Researcher: The target is flavodoxin from Gammaproteobacteria.

Target sequence: MKKVVIVSGTVFGTSEEVAYAAEEMLQAQGIDVEYNNRVTYQQLAASEAEVLLVVTSTTGMGELPGALNVLVHELQDMPPQWAIKQGAIIALGDASYGETFCAGGEQVREMFAELGITELQPMLRLDGSATVTPELDAVPWIEQLISLLQA

Starting minibinder: SETLRRMREVKHHSLMLIMETDADISEAELREFMNGLFEEYGISKADQEFLFQILAKFLRRMKAR

Predicted complex (target, then binder):
Amino acid sequence: MKKVVIVSGTVFGTSEEVAYAAEEMLQAQGIDVEYNNRVTYQQLAASEAEVLLVVTSTTGMGELPGALNVLVHELQDMPPQWAIKQGAIIALGDASYGETFCAGGEQVREMFAELGITELQPMLRLDGSATVTPELDAVPWIEQLISLLQA
Amino acid sequence: SETLRRMREVKHHSLMLIMETDADISEAELREFMNGLFEEYGISKADQEFLFQILAKFLRRMKAR
């Protein structure tokens, strides 16, 4: 059974809400999951997880939220020796941003490629401007992720 | 739609309250805060209860950690 680590990047709490929903769904299926909403580089680099799930929003300037932005740069600058070979991304955006829609998620996908992390399925792109319940909107994608993890 | 936008604003402010307090508020305190927003943004009674149940669930999830 592969262990999953969840990392989130949020400005206003929405990515945290989605990350908790994902954690709850994974745990309900008996999947070993670890989520620390304040994870440091050292803690993540020392993780024994085999799968990295990133749930992130995008700032209006097209960047990752502050703490996650720092973490992603640290991972790129100092690639850890770890068991993580697979990953998945939930990107929260705002369609009114145009060119920067889900740009945070795209930056995570670039990091995955640089670190040799293979996406288990295509990144989920959620338009936060079109929903009050992104945590429910993500459910079918998370169910598919669980199916892939149990295959 | 304007209704969707108003609901999102109320949810956004309520999530921020929960995050800023590190979930160190009661459900009664959350409801009192949200009632002020419901009046300000003109949220229907049905939508008020819907939003409160969503935010109360998030609060309980954070407290359980």

Modeller: Every structure and binding outcome here comes from prediction rather than measurement.

Researcher: Binder M19, in helix 1, rests against target G13 and E16. Suppose M19R is introduced. What happens to binding?

Modeller: It likely improves greatly, and this variant becomes the parent sequence. Arginine keeps both contacts, reaches target F12 and forms a salt bridge with E16, while binder M7 gains contact with target V132. The new charge pair probably drives the gain.

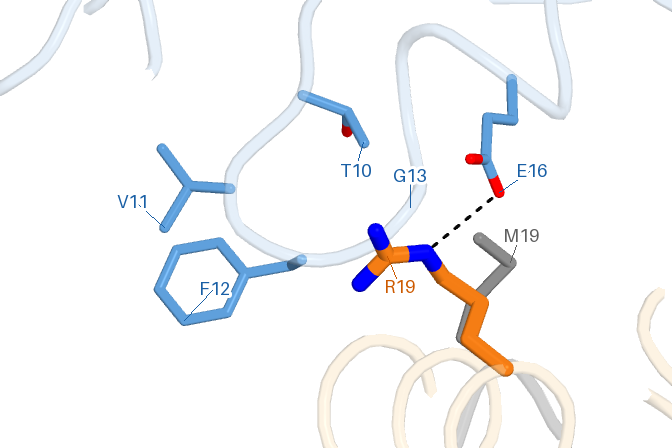
M19R near target T10, V11, F12, G13 and E16, with the old side chain gray, the new one orange and target residues blue. Here and below, any dashes link polar atoms that lie close in one sampled model; the text goes by what most predictions agree on, which may be fewer bonds.

Researcher: Binder L51, in helix 3, has no consistent contact with the target. How does L51F change affinity?

Modeller: It probably lowers it, so leucine stays. The ring meets target V132, and binder K57 pairs with target E24. These added contacts do not explain the decline.

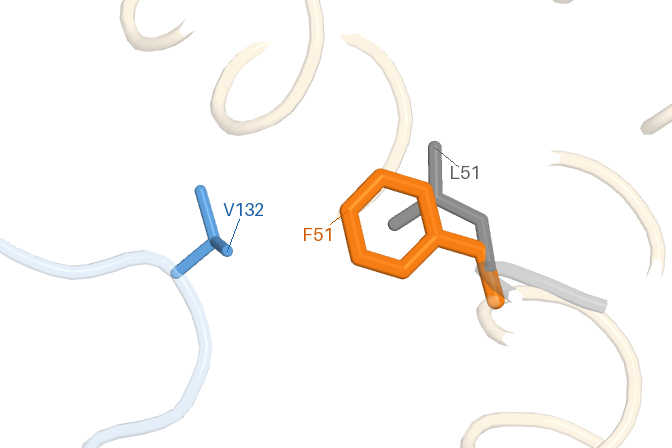
L51F beside target V132.

Researcher: In helix 1, binder H12 lies against target F12. Is H12I stronger or weaker than the parent sequence?

Modeller: Neither, it is predicted to be about on par, and histidine stays. Isoleucine still meets target F12, so either side chain seems able to cover that ring. Elsewhere, binder L15 and K57 gain contacts while M7 and R19 lose some.

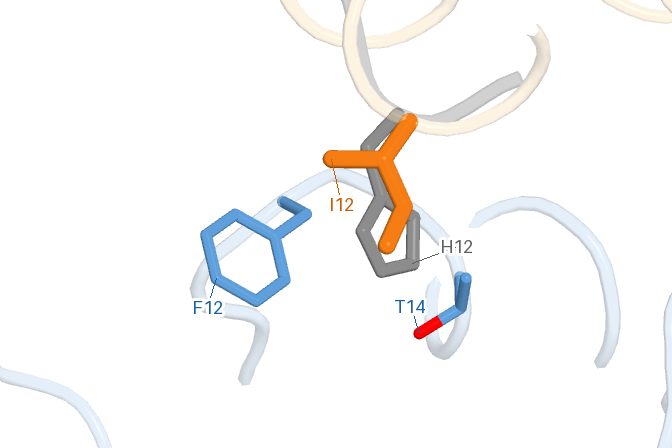
H12I with target F12 and T14.

Researcher: Binder M7, on the same helix, touches target V132. What happens with M7R?

Modeller: Binding probably weakens sharply, and the swap is dropped. Arginine only grazes that valine, whose nonpolar side chain likely suits methionine better than a charged group.

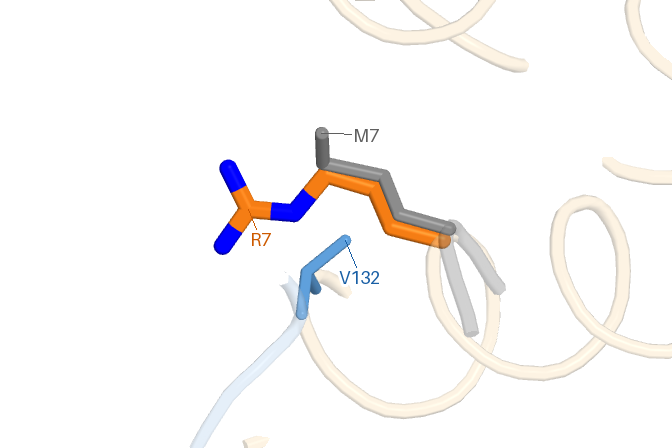
M7R beside target V132.

Researcher: Binder R19 touches target F12 and G13 and pairs with E16. How does R19Q affect affinity?

Modeller: It probably lowers it a great deal, so arginine stays. Glutamine retains only packing against target E16. Binder L15 and R61 gain contacts, but these apparently cannot replace the salt bridge, which a neutral amide cannot form.

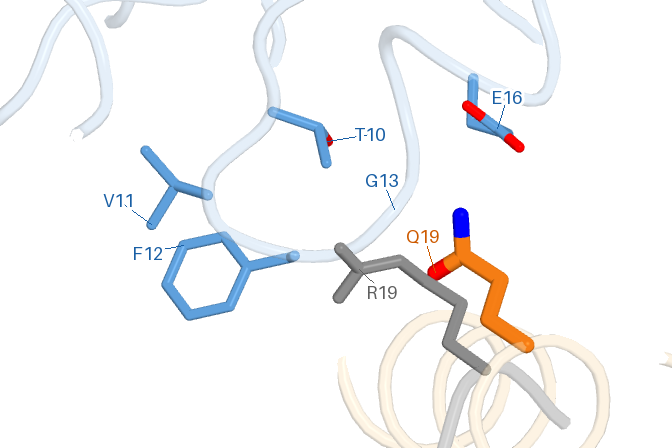
R19Q near target T10, V11, F12, G13 and E16.

Researcher: Binder K11, in helix 1, forms salt bridges with target E17 and E135 and hydrogen bonds to the V132 backbone. Is K11R stronger or weaker?

Modeller: Much weaker in the prediction, so lysine stays. Arginine keeps all those interactions and adds packing against target V132 and P134. The contacts do not account for the loss, though its broader tip may fit less comfortably.

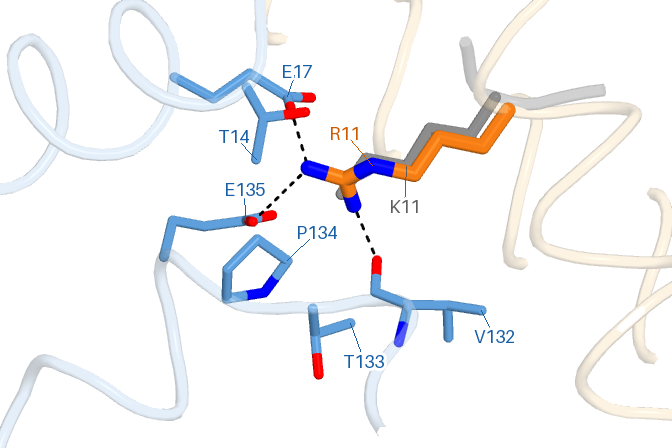
K11R among target E17, V132, P134 and E135.

Researcher: Suppose that lysine, with the same partners, is swapped through K11Y. What happens to binding?

Modeller: It likely falls steeply, and the parent sequence stands. No reliable bound arrangement emerges, so new contacts cannot be assigned. A bulky, uncharged ring is presumably a poor match for the target's neighbouring glutamates.

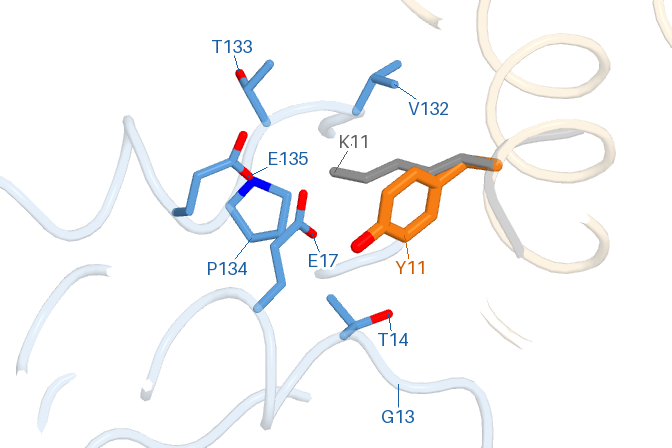
K11Y overlaid on the parent sequence's pose, near target E17, V132 and E135.

Researcher: How does K11T, at that same site, change affinity?

Modeller: It probably lowers it sharply, and lysine again stays. The binder cannot be placed with confidence. Threonine is short and neutral, and together these three swaps suggest that the site needs lysine's shape as well as its charge.

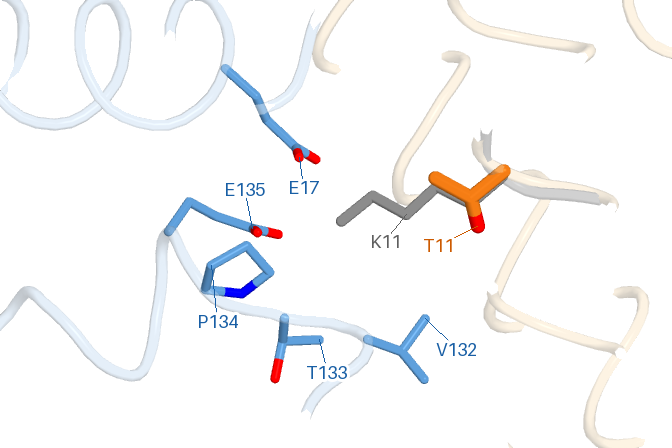
K11T overlaid on the parent sequence's pose, near target E17, V132 and E135.

Researcher: Back at binder R19, the partner of target E16, is R19N stronger or weaker than the parent sequence?

Modeller: It is predicted to be weaker and is not kept. Asparagine hydrogen bonds to target E16, but probably lacks the charge and reach to match arginine's salt bridge and packing.

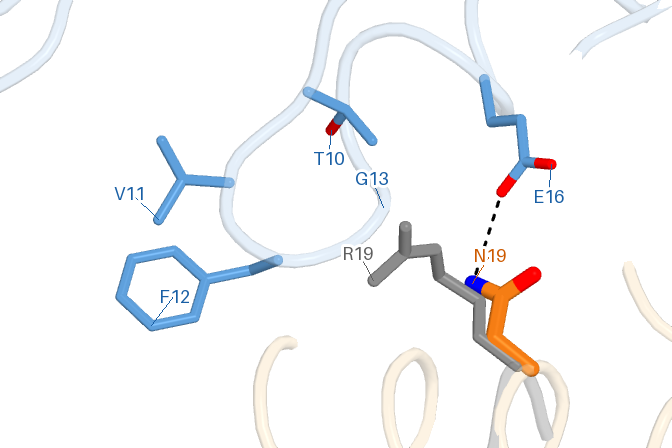
R19N near target T10, V11, F12, G13 and E16.

Researcher: Suppose R19E replaces that same salt-bridging arginine. What follows?

Modeller: Binding likely weakens greatly, so arginine remains. Glutamate touches target G13 but puts a negative charge close to E16, probably turning attraction into repulsion.

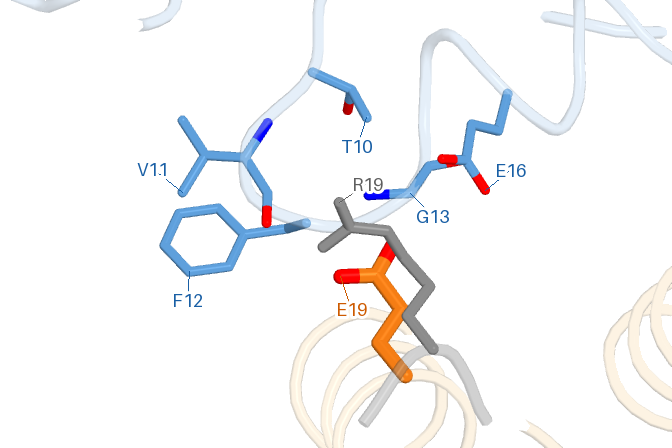
R19E near target T10, V11, F12, G13 and E16.

Researcher: Binder F50, in helix 3, leans on target T133. How does F50Q change affinity?

Modeller: It probably raises it, and the swap joins the parent sequence. Glutamine only brushes target V132 and T133. Target E135 now pairs with binder K57 and R61 instead of K11, and R61 also packs against target E24. A polar residue here may let helix 3 settle more favorably against those acids.

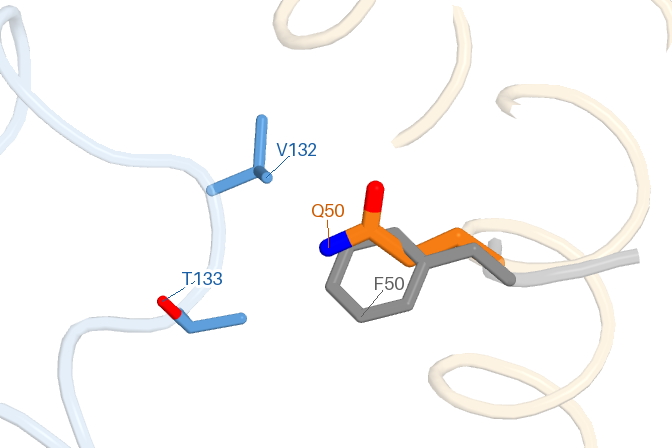
F50Q beside target V132 and T133.

Researcher: Binder R61, also in helix 3, touches target Y20 and A21 and forms salt bridges with E24 and E135. Is R61L stronger or weaker?

Modeller: It is expected to be far weaker and is set aside. The prediction gives no dependable placement on the target. Leucine can make neither salt bridge, which suggests that arginine anchors this helix.

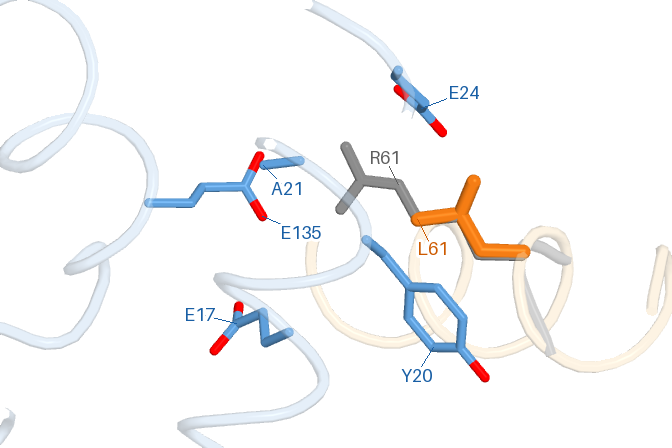
R61L overlaid on the parent sequence's pose, near target Y20, A21, E24 and E135.

Researcher: Early in helix 1, binder L4 sits against target A130 and T131. What happens if this round brings in L4K?

Modeller: Binding probably weakens, so leucine stays. Lysine merely skims target A130 and V132, and target E135 switches from binder K57 back to K11. Losing leucine's nonpolar packing is the likely cost.

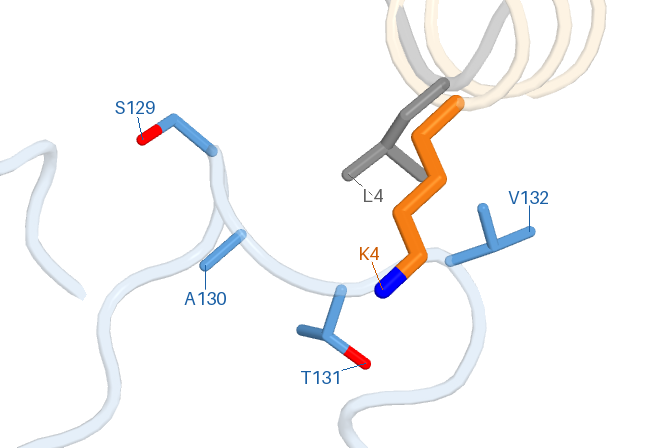
L4K with target S129, A130, T131 and V132.

Researcher: Binder Q50 lightly touches target V132 and T133. How does Q50K affect affinity?

Modeller: It probably leaves it about unchanged, and glutamine stays. Lysine makes the same faint contacts, and its charge appears to find no partner.

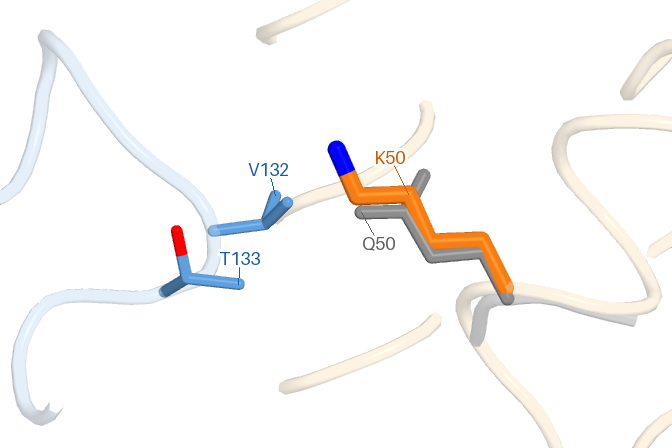
Q50K beside target V132 and T133.

Researcher: Binder R8, in helix 1, hydrogen bonds to the backbone of target G128 and touches S129. Is R8I stronger or weaker?

Modeller: Stronger, by prediction, and it enters the parent sequence. Isoleucine gives up the hydrogen bond and lies against target S129 and T131. Binder R19 loses its contacts with target V11 and F12, and binder R61 loses target A21. Compact nonpolar packing on this loop may outweigh those losses.

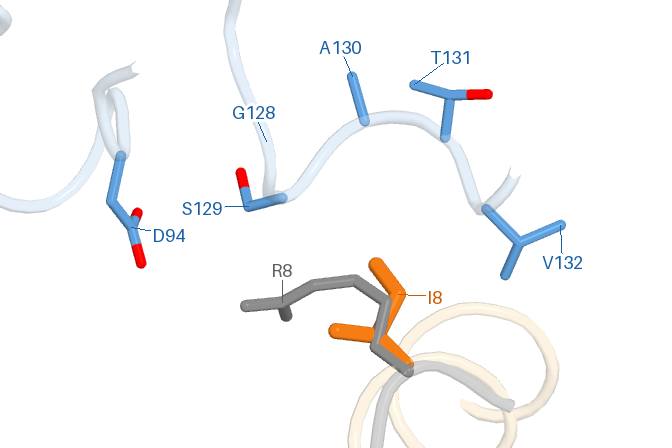
R8I near target G128, S129, A130, T131 and V132.

Researcher: Binder Q50 now grazes only target V132. Suppose Q50N is introduced. What happens to binding?

Modeller: Probably little change at all, so glutamine remains. The shorter asparagine makes no lasting target contact, suggesting that this position supplies little direct binding.

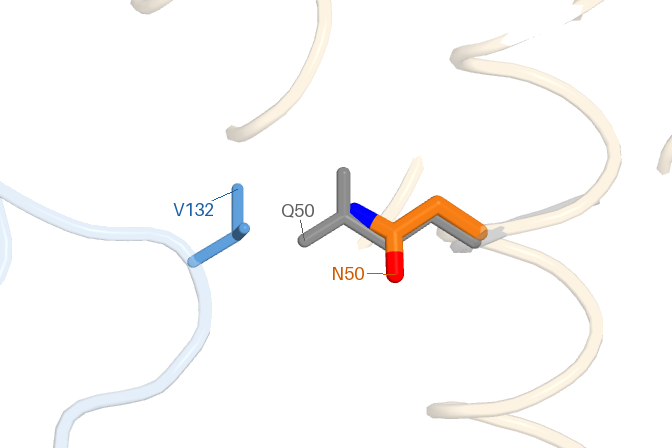
Q50N beside target V132.

Researcher: In this parent sequence, binder R19 contacts just target E16, through packing and a salt bridge. How does R19E change affinity here?

Modeller: It probably lowers it, and arginine is kept. Glutamate again sits near target E16, so the lost salt bridge and repulsion between like charges remain the likely causes.

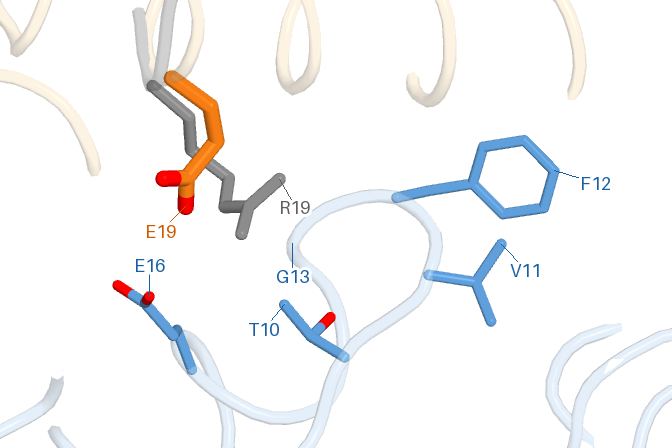
R19E with target T10, V11, F12, G13 and E16.

Researcher: Binder R65, in the terminal loop, touches target Y20 and Y35, pairs with E23 and hydrogen bonds to the Y35 backbone. Is R65K stronger or weaker?

Modeller: Neither, the two are modelled as about level, and arginine stays. Lysine loses the packing against target Y35 but keeps the rest, so either long, positive side chain seems to serve.

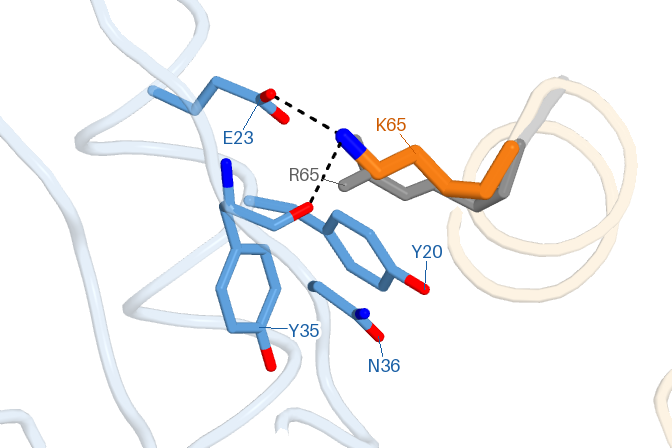
R65K with target Y20, E23, Y35 and N36.

Researcher: Which design ranks highest overall?

Modeller: The R8I/M19R/F50Q variant, predicted to bind far better than the starting design, with a confidently modelled interface.

Its sequence: SETLRRMIEVKHHSLMLIRETDADISEAELREFMNGLFEEYGISKADQEQLFQILAKFLRRMKAR

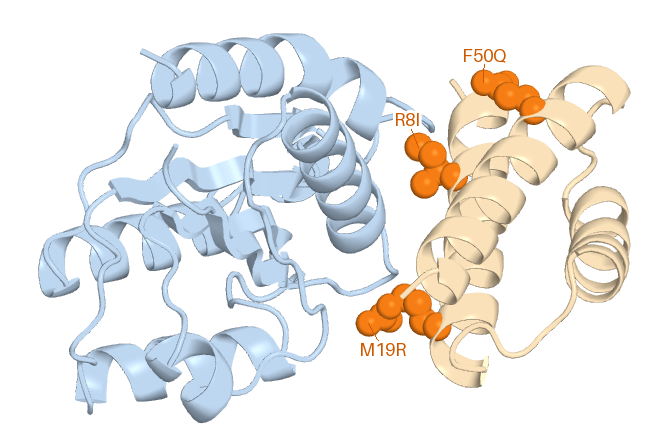
The whole complex, with the target pale blue, the binder pale orange and the R8I/M19R/F50Q side chains as orange spheres.

Researcher: What does this target want from a binder?

Modeller: The predictions favor positive side chains facing its glutamates: binder R19 at target E16, binder K11 at target E17, and binder R61 at target E24 and E135. Position 11 prefers lysine even over arginine, whereas position 65 accepts either opposite target E23.

They also favor nonpolar side chains along the target loop from S129 to V132, supplied by binder L4, M7, I8 and, in the final model, L51. Histidine or isoleucine at binder position 12 can cover target F12, while position 50 fares better with a polar residue than with phenylalanine.

Other modelled contacts are untested by swaps. Binder L15 and M16 meet target F12, binder I54 meets target V132 and T133, and binder F58 lies across target E16, E17 and Y20. Binder D22 and K57 pair with target R38 and E135, respectively.

On the binder, the predictions argue against neutral or acidic residues at 19, leucine at 61, phenylalanine at 51, lysine at 4 and arginine at 7. Even on this acidic target, positive charge appears to help only where it meets a partner and the side chain fits.